# Binder variants at the Cas2 interface

The target was the CRISPR-associated endoribonuclease Cas2 from Hyphomicrobiales.

Target sequence: MPLYVISYDLRKARSYEPLLKQLRDWGCARLLESMWLGELRGPAETIRELLKPLVDGDDGIAVLELAKGSDWAYVRVQKAGADWLAKHNP

Starting minibinder sequence: SPNYAKRMRAAANDADLLLAIIIEAIASIEDHLRRTTDPVRRRKIQASIDAMRSLALQAVSAGDDAALLRRLASDAATKHDEYHNELGGD

Structure prediction before any mutation:
Amino acid sequence: MPLYVISYDLRKARSYEPLLKQLRDWGCARLLESMWLGELRGPAETIRELLKPLVDGDDGIAVLELAKGSDWAYVRVQKAGADWLAKHNP
Amino acid sequence: SPNYAKRMRAAANDADLLLAIIIEAIASIEDHLRRTTDPVRRRKIQASIDAMRSLALQAVSAGDDAALLRRLASDAATKHDEYHNELGGD
């Protein structure tokens, strides 16, 4: 399955547990507070459409596919996300 | 146009196709919801959307699990048949 980056911008300070639960249920790994990594069935538009009802109308969600052979780098990230990237490193 | 339940059952061995058919079916049910004003019917139509969305969410992360995909295809088709029979989709 393709690799995705999912990031969100939550405009109000409140719990978005339905979104977080869904990302966990998918087996996504949290890299930063608002950035997750996942091996998911696309296309990106389908993933965005399925996640859209889990947030408020003034929130942002972005879904980006990591192309084959993508490069990445990070510093001071969450362990789950770093482990996920190491596992998917060619 | 579309016999969604028949198409879902026929897609039980093709996860990309199954997901695409479920998404198309959701869009069709959402069109029906937009044309419905009765609050009781709107709640029942929304429940059908929610059930189909739950199955789509599972298909997104299903990978190559053939038994899971067959179960998802069967469940989606059954839910769509129930929706059609009870609510008459247009």

All structures and binding outcomes described here were computed, and none was measured.

## Contacts around target T46, L50 and P53

The binder edit R53K, in helix 3, weakened predicted binding relative to the starting design, which remained the baseline. Arginine had rested against target L50 and P53, whereas lysine kept only L50, suggesting that arginine's reach mattered. Binder L19 also lost contact with target R41.

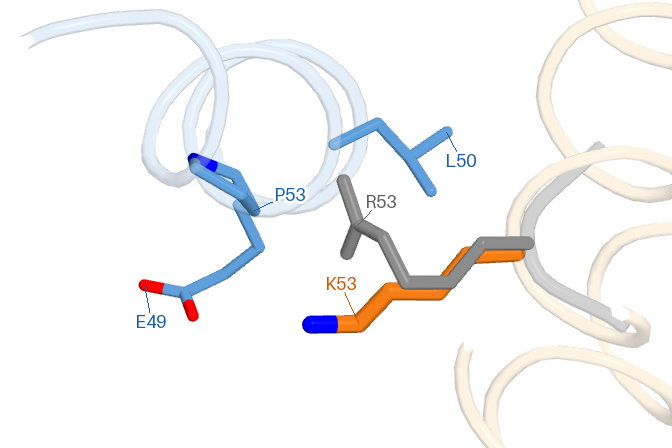
R53K beside target E49, L50 and P53, with the old side chain in gray, the new one in orange and target residues in blue. Here and below, any dashes link polar atoms that lie close in one sampled model; the description keeps to bonds found in a majority of the models.

Combining L19E, in helix 2, with R53V was predicted to be strongly deleterious. Binder L19 had lain against target R41 and T46, and binder R53 against target L50 and P53, but the variant could not be placed reliably. Lost packing was a plausible cause, with neither edit singled out.

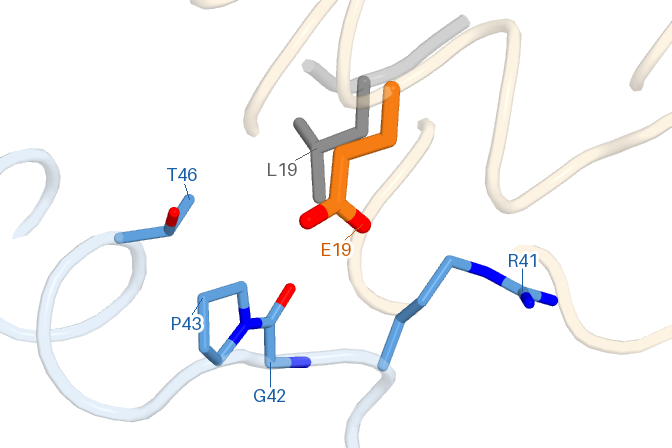
L19E with target R41, G42, P43 and T46.

R53E gave weaker predicted binding. Glutamate only grazed target L50 and P53, probably because it was too short to cover this nonpolar surface as arginine had.

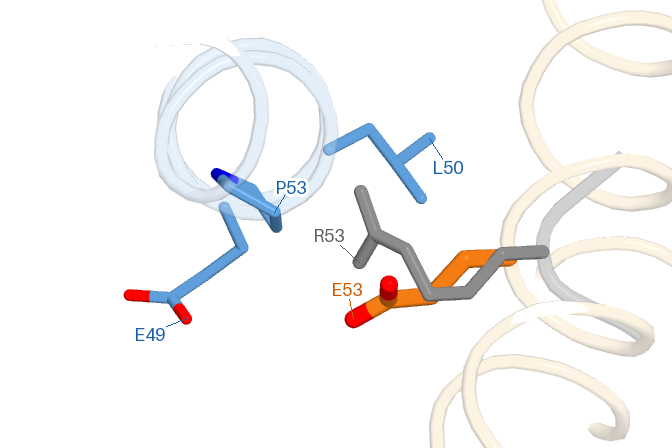
R53E near target E49, L50 and P53.

I23M, in helix 2, was predicted to be beneficial and entered the baseline. Both side chains contacted target T46 and L50, but flexible, unbranched methionine may have fitted them better. The gain came although binder L19 lost contact with target R41.

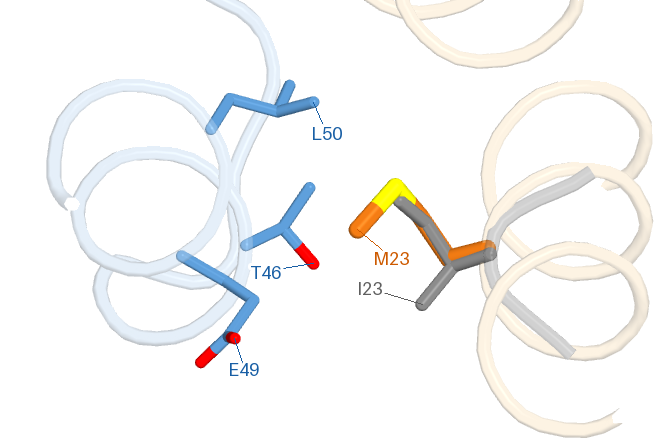
I23M alongside target T46, E49 and L50.

With M23L and the helix 3 edit A59V, predicted binding was much weaker. Leucine scarcely reached target T46 and L50, and binder A56 lost its contact with L50. Valine, like alanine, only brushed target R41. The contacts pointed toward the shorter side chain at position 23, although its effect was not isolated.

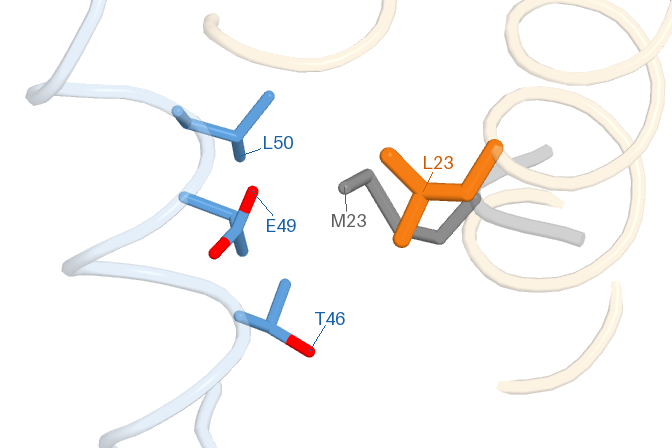
M23L with target T46, E49 and L50.

## Helix 3 beside target W26

S61I was predicted to be neutral and was not retained. Isoleucine sat against target W26 as serine had, so the added hydrophobic bulk brought no evident benefit.

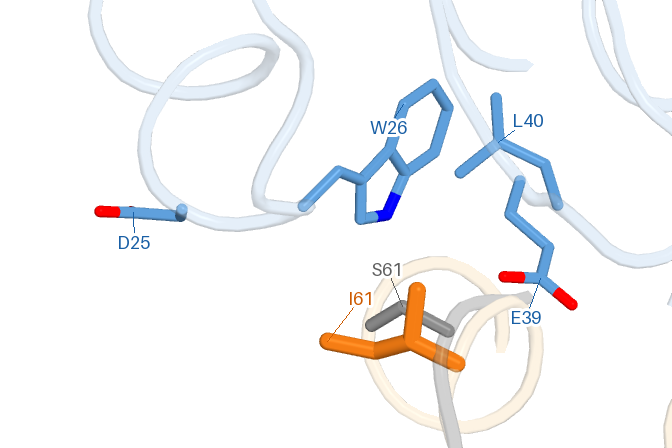
S61I near target D25, W26, E39 and L40.

S61G strengthened predicted binding and joined I23M in the baseline. Glycine gave up serine's packing against target W26, only skimming W26 and L40, while binder L19 regained target R41. Removing the side chain may have let the binder settle differently, although the local contacts did not explain the gain.

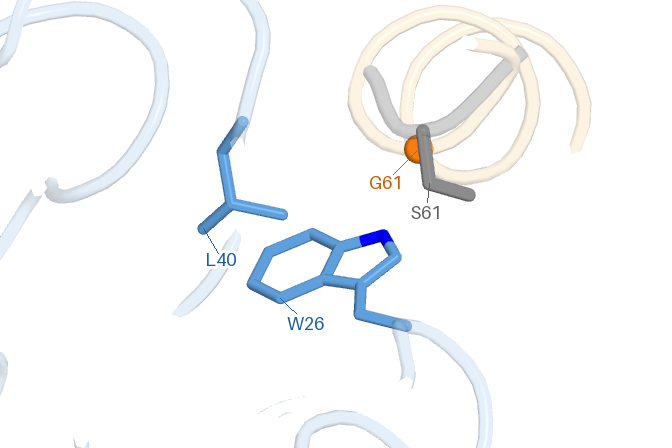
S61G beside target W26 and L40.

## The surface between target R41 and L50, and the supporting helices

Predicted binding was weaker with M23T. In this baseline, methionine spanned target T46, E49 and L50, whereas threonine made only marginal contact with T46. The short, polar side chain apparently could not fill the space.

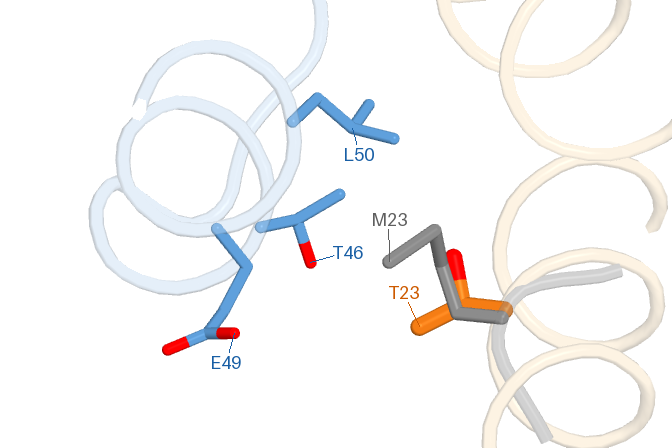
M23T with target T46, E49 and L50.

L19N was predicted to be highly deleterious. Asparagine kept leucine's contact with target T46 but lost R41, and the salt bridge from binder D16 to R41 also disappeared. Leucine may have supported the arginine's nonpolar stem, positioning its charged tip.

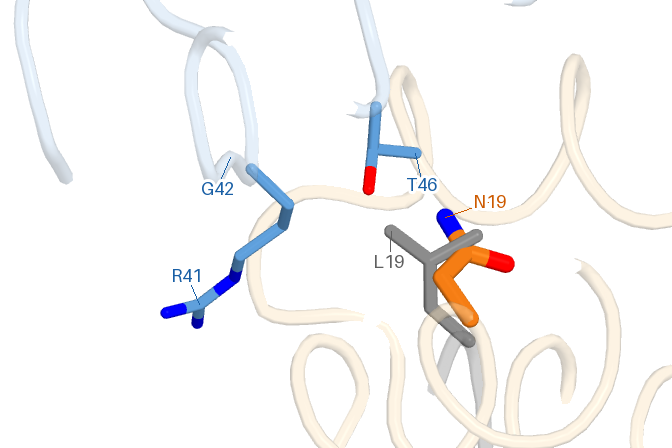
L19N near target R41, G42 and T46.

Together, A56G and A59V made predicted binding stronger, and both were carried forward. Glycine loosened alanine's contact with target L50, while position 59 stayed at the fringe of target R41. These contacts did not account for the gain, and neither edit could be credited alone.

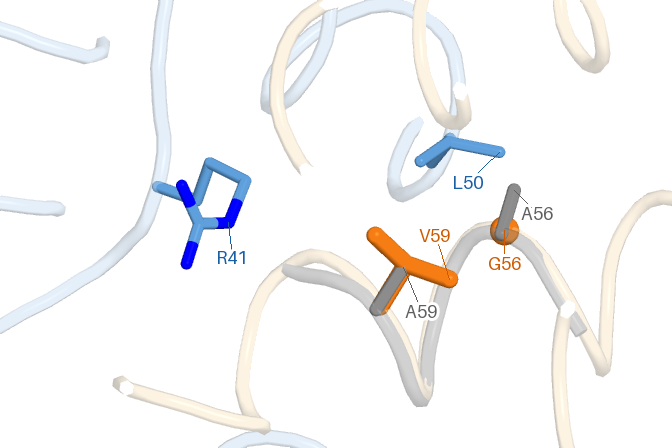
A56G and A59V with target R41 and L50.

A47S, in helix 3, left predicted binding essentially unchanged and was not kept. Neither alanine nor serine made a persistent contact with the target.

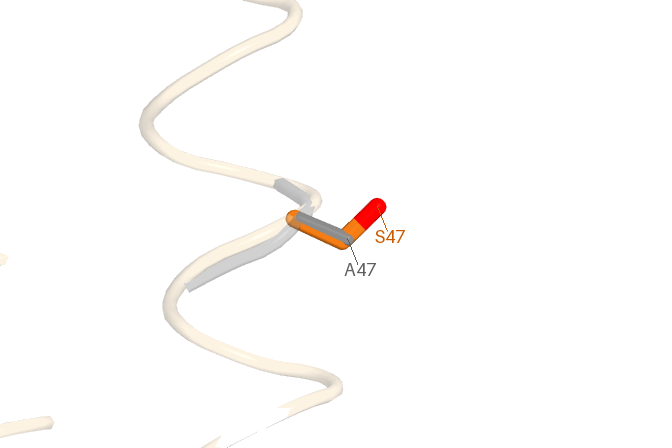
A47S, with no target residue near enough to be drawn.

L19I weakened predicted binding. Isoleucine still met target R41 and T46, but binder M23 lost target E49 and binder R53 lost target L50. Branching nearer the backbone may have shifted the fit, suggesting that shape mattered here as well as hydrophobicity.

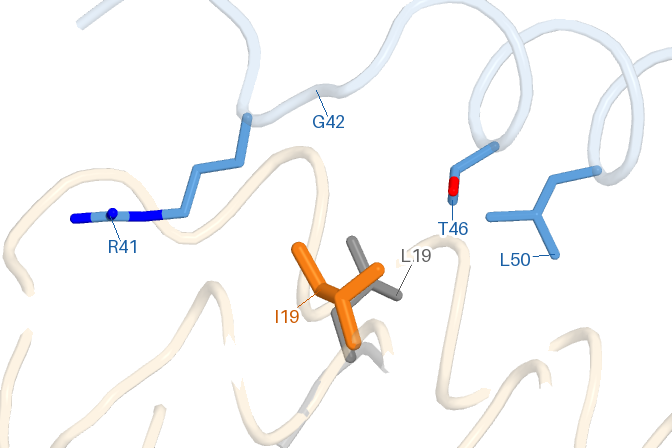
L19I beside target R41, G42, T46 and L50.

The helix 1 edit K6A was predicted to be neutral, and the baseline stood. This position had no stable target contact with either side chain.

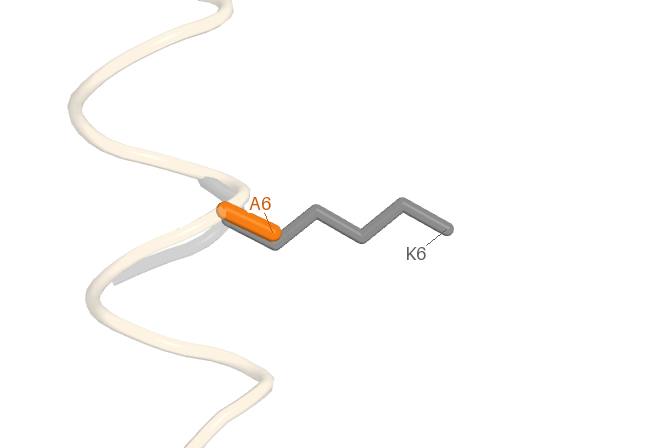
K6A, with no target residue within drawing range.

Predicted binding was far weaker with V59D. Valine had only brushed target R41, and the variant added a backbone hydrogen bond to it, so the contacts did not explain the loss. One possibility was that partly shielding a carboxylate from water cost more than the bond repaid.

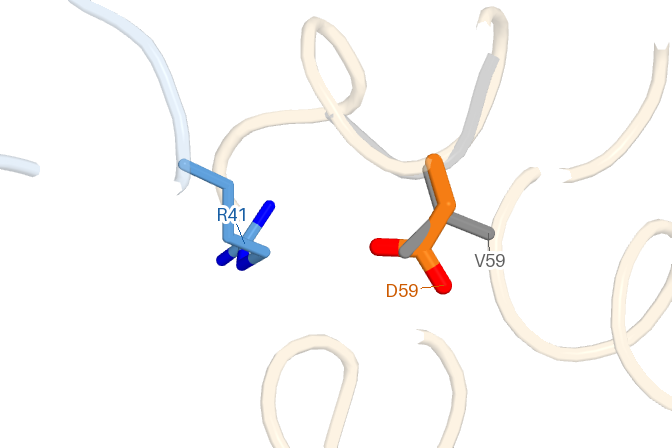
V59D next to target R41.

The pair M23Y and V59Y was predicted to be strongly deleterious. Binder Y23 contacted and hydrogen-bonded to target E49 but gave up methionine's contacts with T46 and L50. Binder Y59 leaned on target R41 more than valine had, and binder R53 lost target L50. Either ring, or both, may have been too bulky.

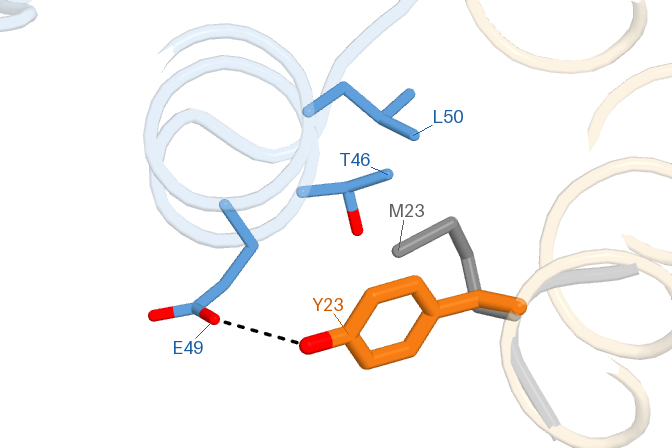
M23Y with target T46, E49 and L50.

## The target R41 loop and binder helix 3

D16G with V60T greatly weakened predicted binding. Glycine removed the salt bridge to target R41. Threonine preserved valine's contacts with target W26 and L40 and its backbone hydrogen bond with R41, but brought a hydroxyl to a nonpolar patch. Binder M23 also lost target E49. Either edit could have been responsible.

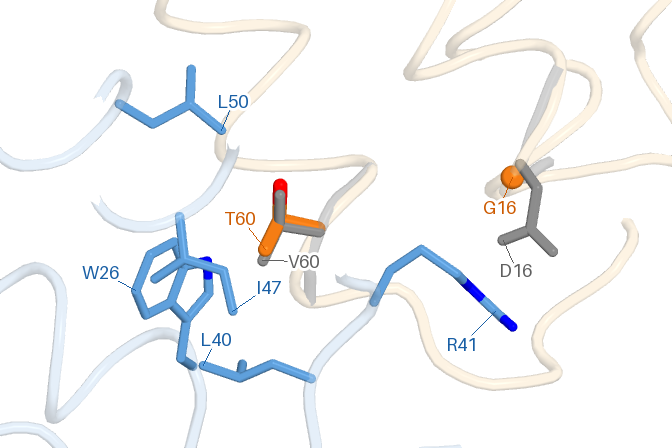
V60T and D16G with target W26, L40, R41, I47 and L50.

A15G with D16L was predicted to be neutral, and neither was retained. Glycine lost most of alanine's contact with target R41, leucine replaced the salt bridge with packing, and binder V59 gained a backbone hydrogen bond to that arginine. These changes may have offset one another, suggesting that the salt bridge was replaceable.

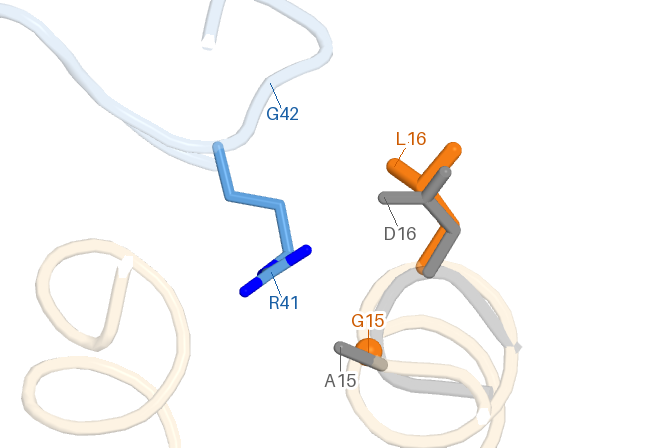
D16L and A15G beside target R41 and G42.

I49L, in binder helix 3, gave stronger predicted binding and entered the baseline. Neither side chain steadily contacted the target, and binder R53 lost both its packing against target L50 and a hydrogen bond to the backbone of target E49. The contacts left the gain unexplained, though leucine's greater helix propensity may have contributed.

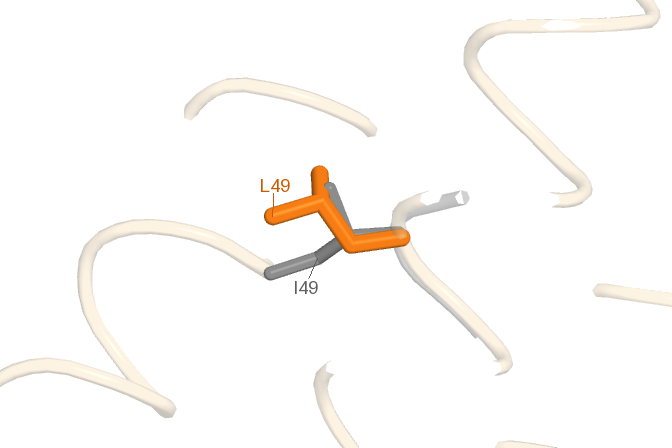
I49L, with no target residue close enough to show.

A15E was predicted to be deleterious. Glutamate lay against target R41 as alanine had, but binder D64 lost its salt bridge to that arginine. The extra acid may have disturbed the existing charge pairing.

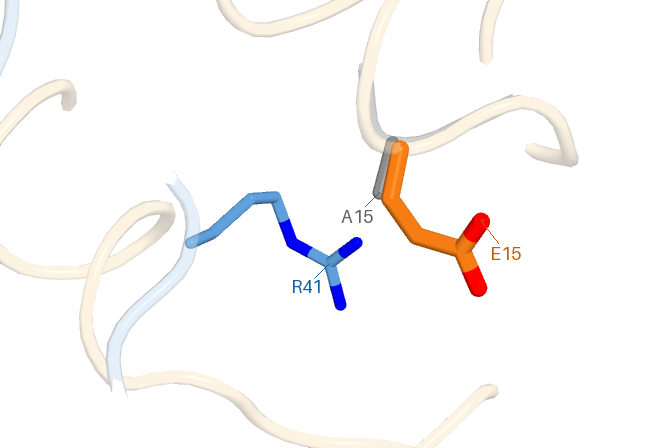
A15E next to target R41.

## The interface as a whole

The best design carried I23M, I49L, A56G, A59V and S61G, and its predicted binding was much stronger than that of the start.

Final sequence: SPNYAKRMRAAANDADLLLAIIMEAIASIEDHLRRTTDPVRRRKIQASLDAMRSLGLQVVGAGDDAALLRRLASDAATKHDEYHNELGGD

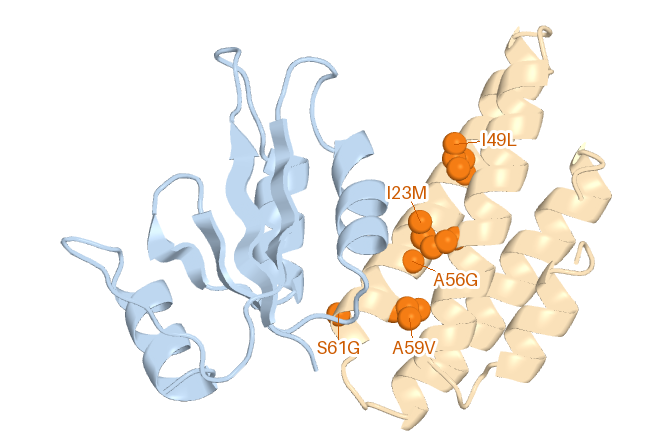
The final complex, with the target in pale blue, the binder in pale orange and side chains that differ from the start as orange spheres.

In this confidently modelled interface, target R41 was held by packing from binder A15 and L19, salt bridges from D16 and D64, and backbone hydrogen bonds from V60 and G63. On the neighboring, largely nonpolar surface, binder M23 covered target T46 and L50, and binder R53 met target P53. Binder L57, which was never varied, contacted target Q22, W26 and L50, while binder V60 lay against target W26 and L40.

The predictions favored a binder with leucine at 19, flexible methionine at 23, long arginine at 53, glycine at 61 and, away from the target, leucine at 49. They also favored G56 and V59 as a pair, while support for valine at 60 came only from a double edit. They disfavored acids at 15, 53 and 59, polar or β-branched residues at 19 and 23, and paired tyrosines at 23 and 59. Overall, they favored side chains of closely fitting shape over added bulk or extra negative charge near target R41.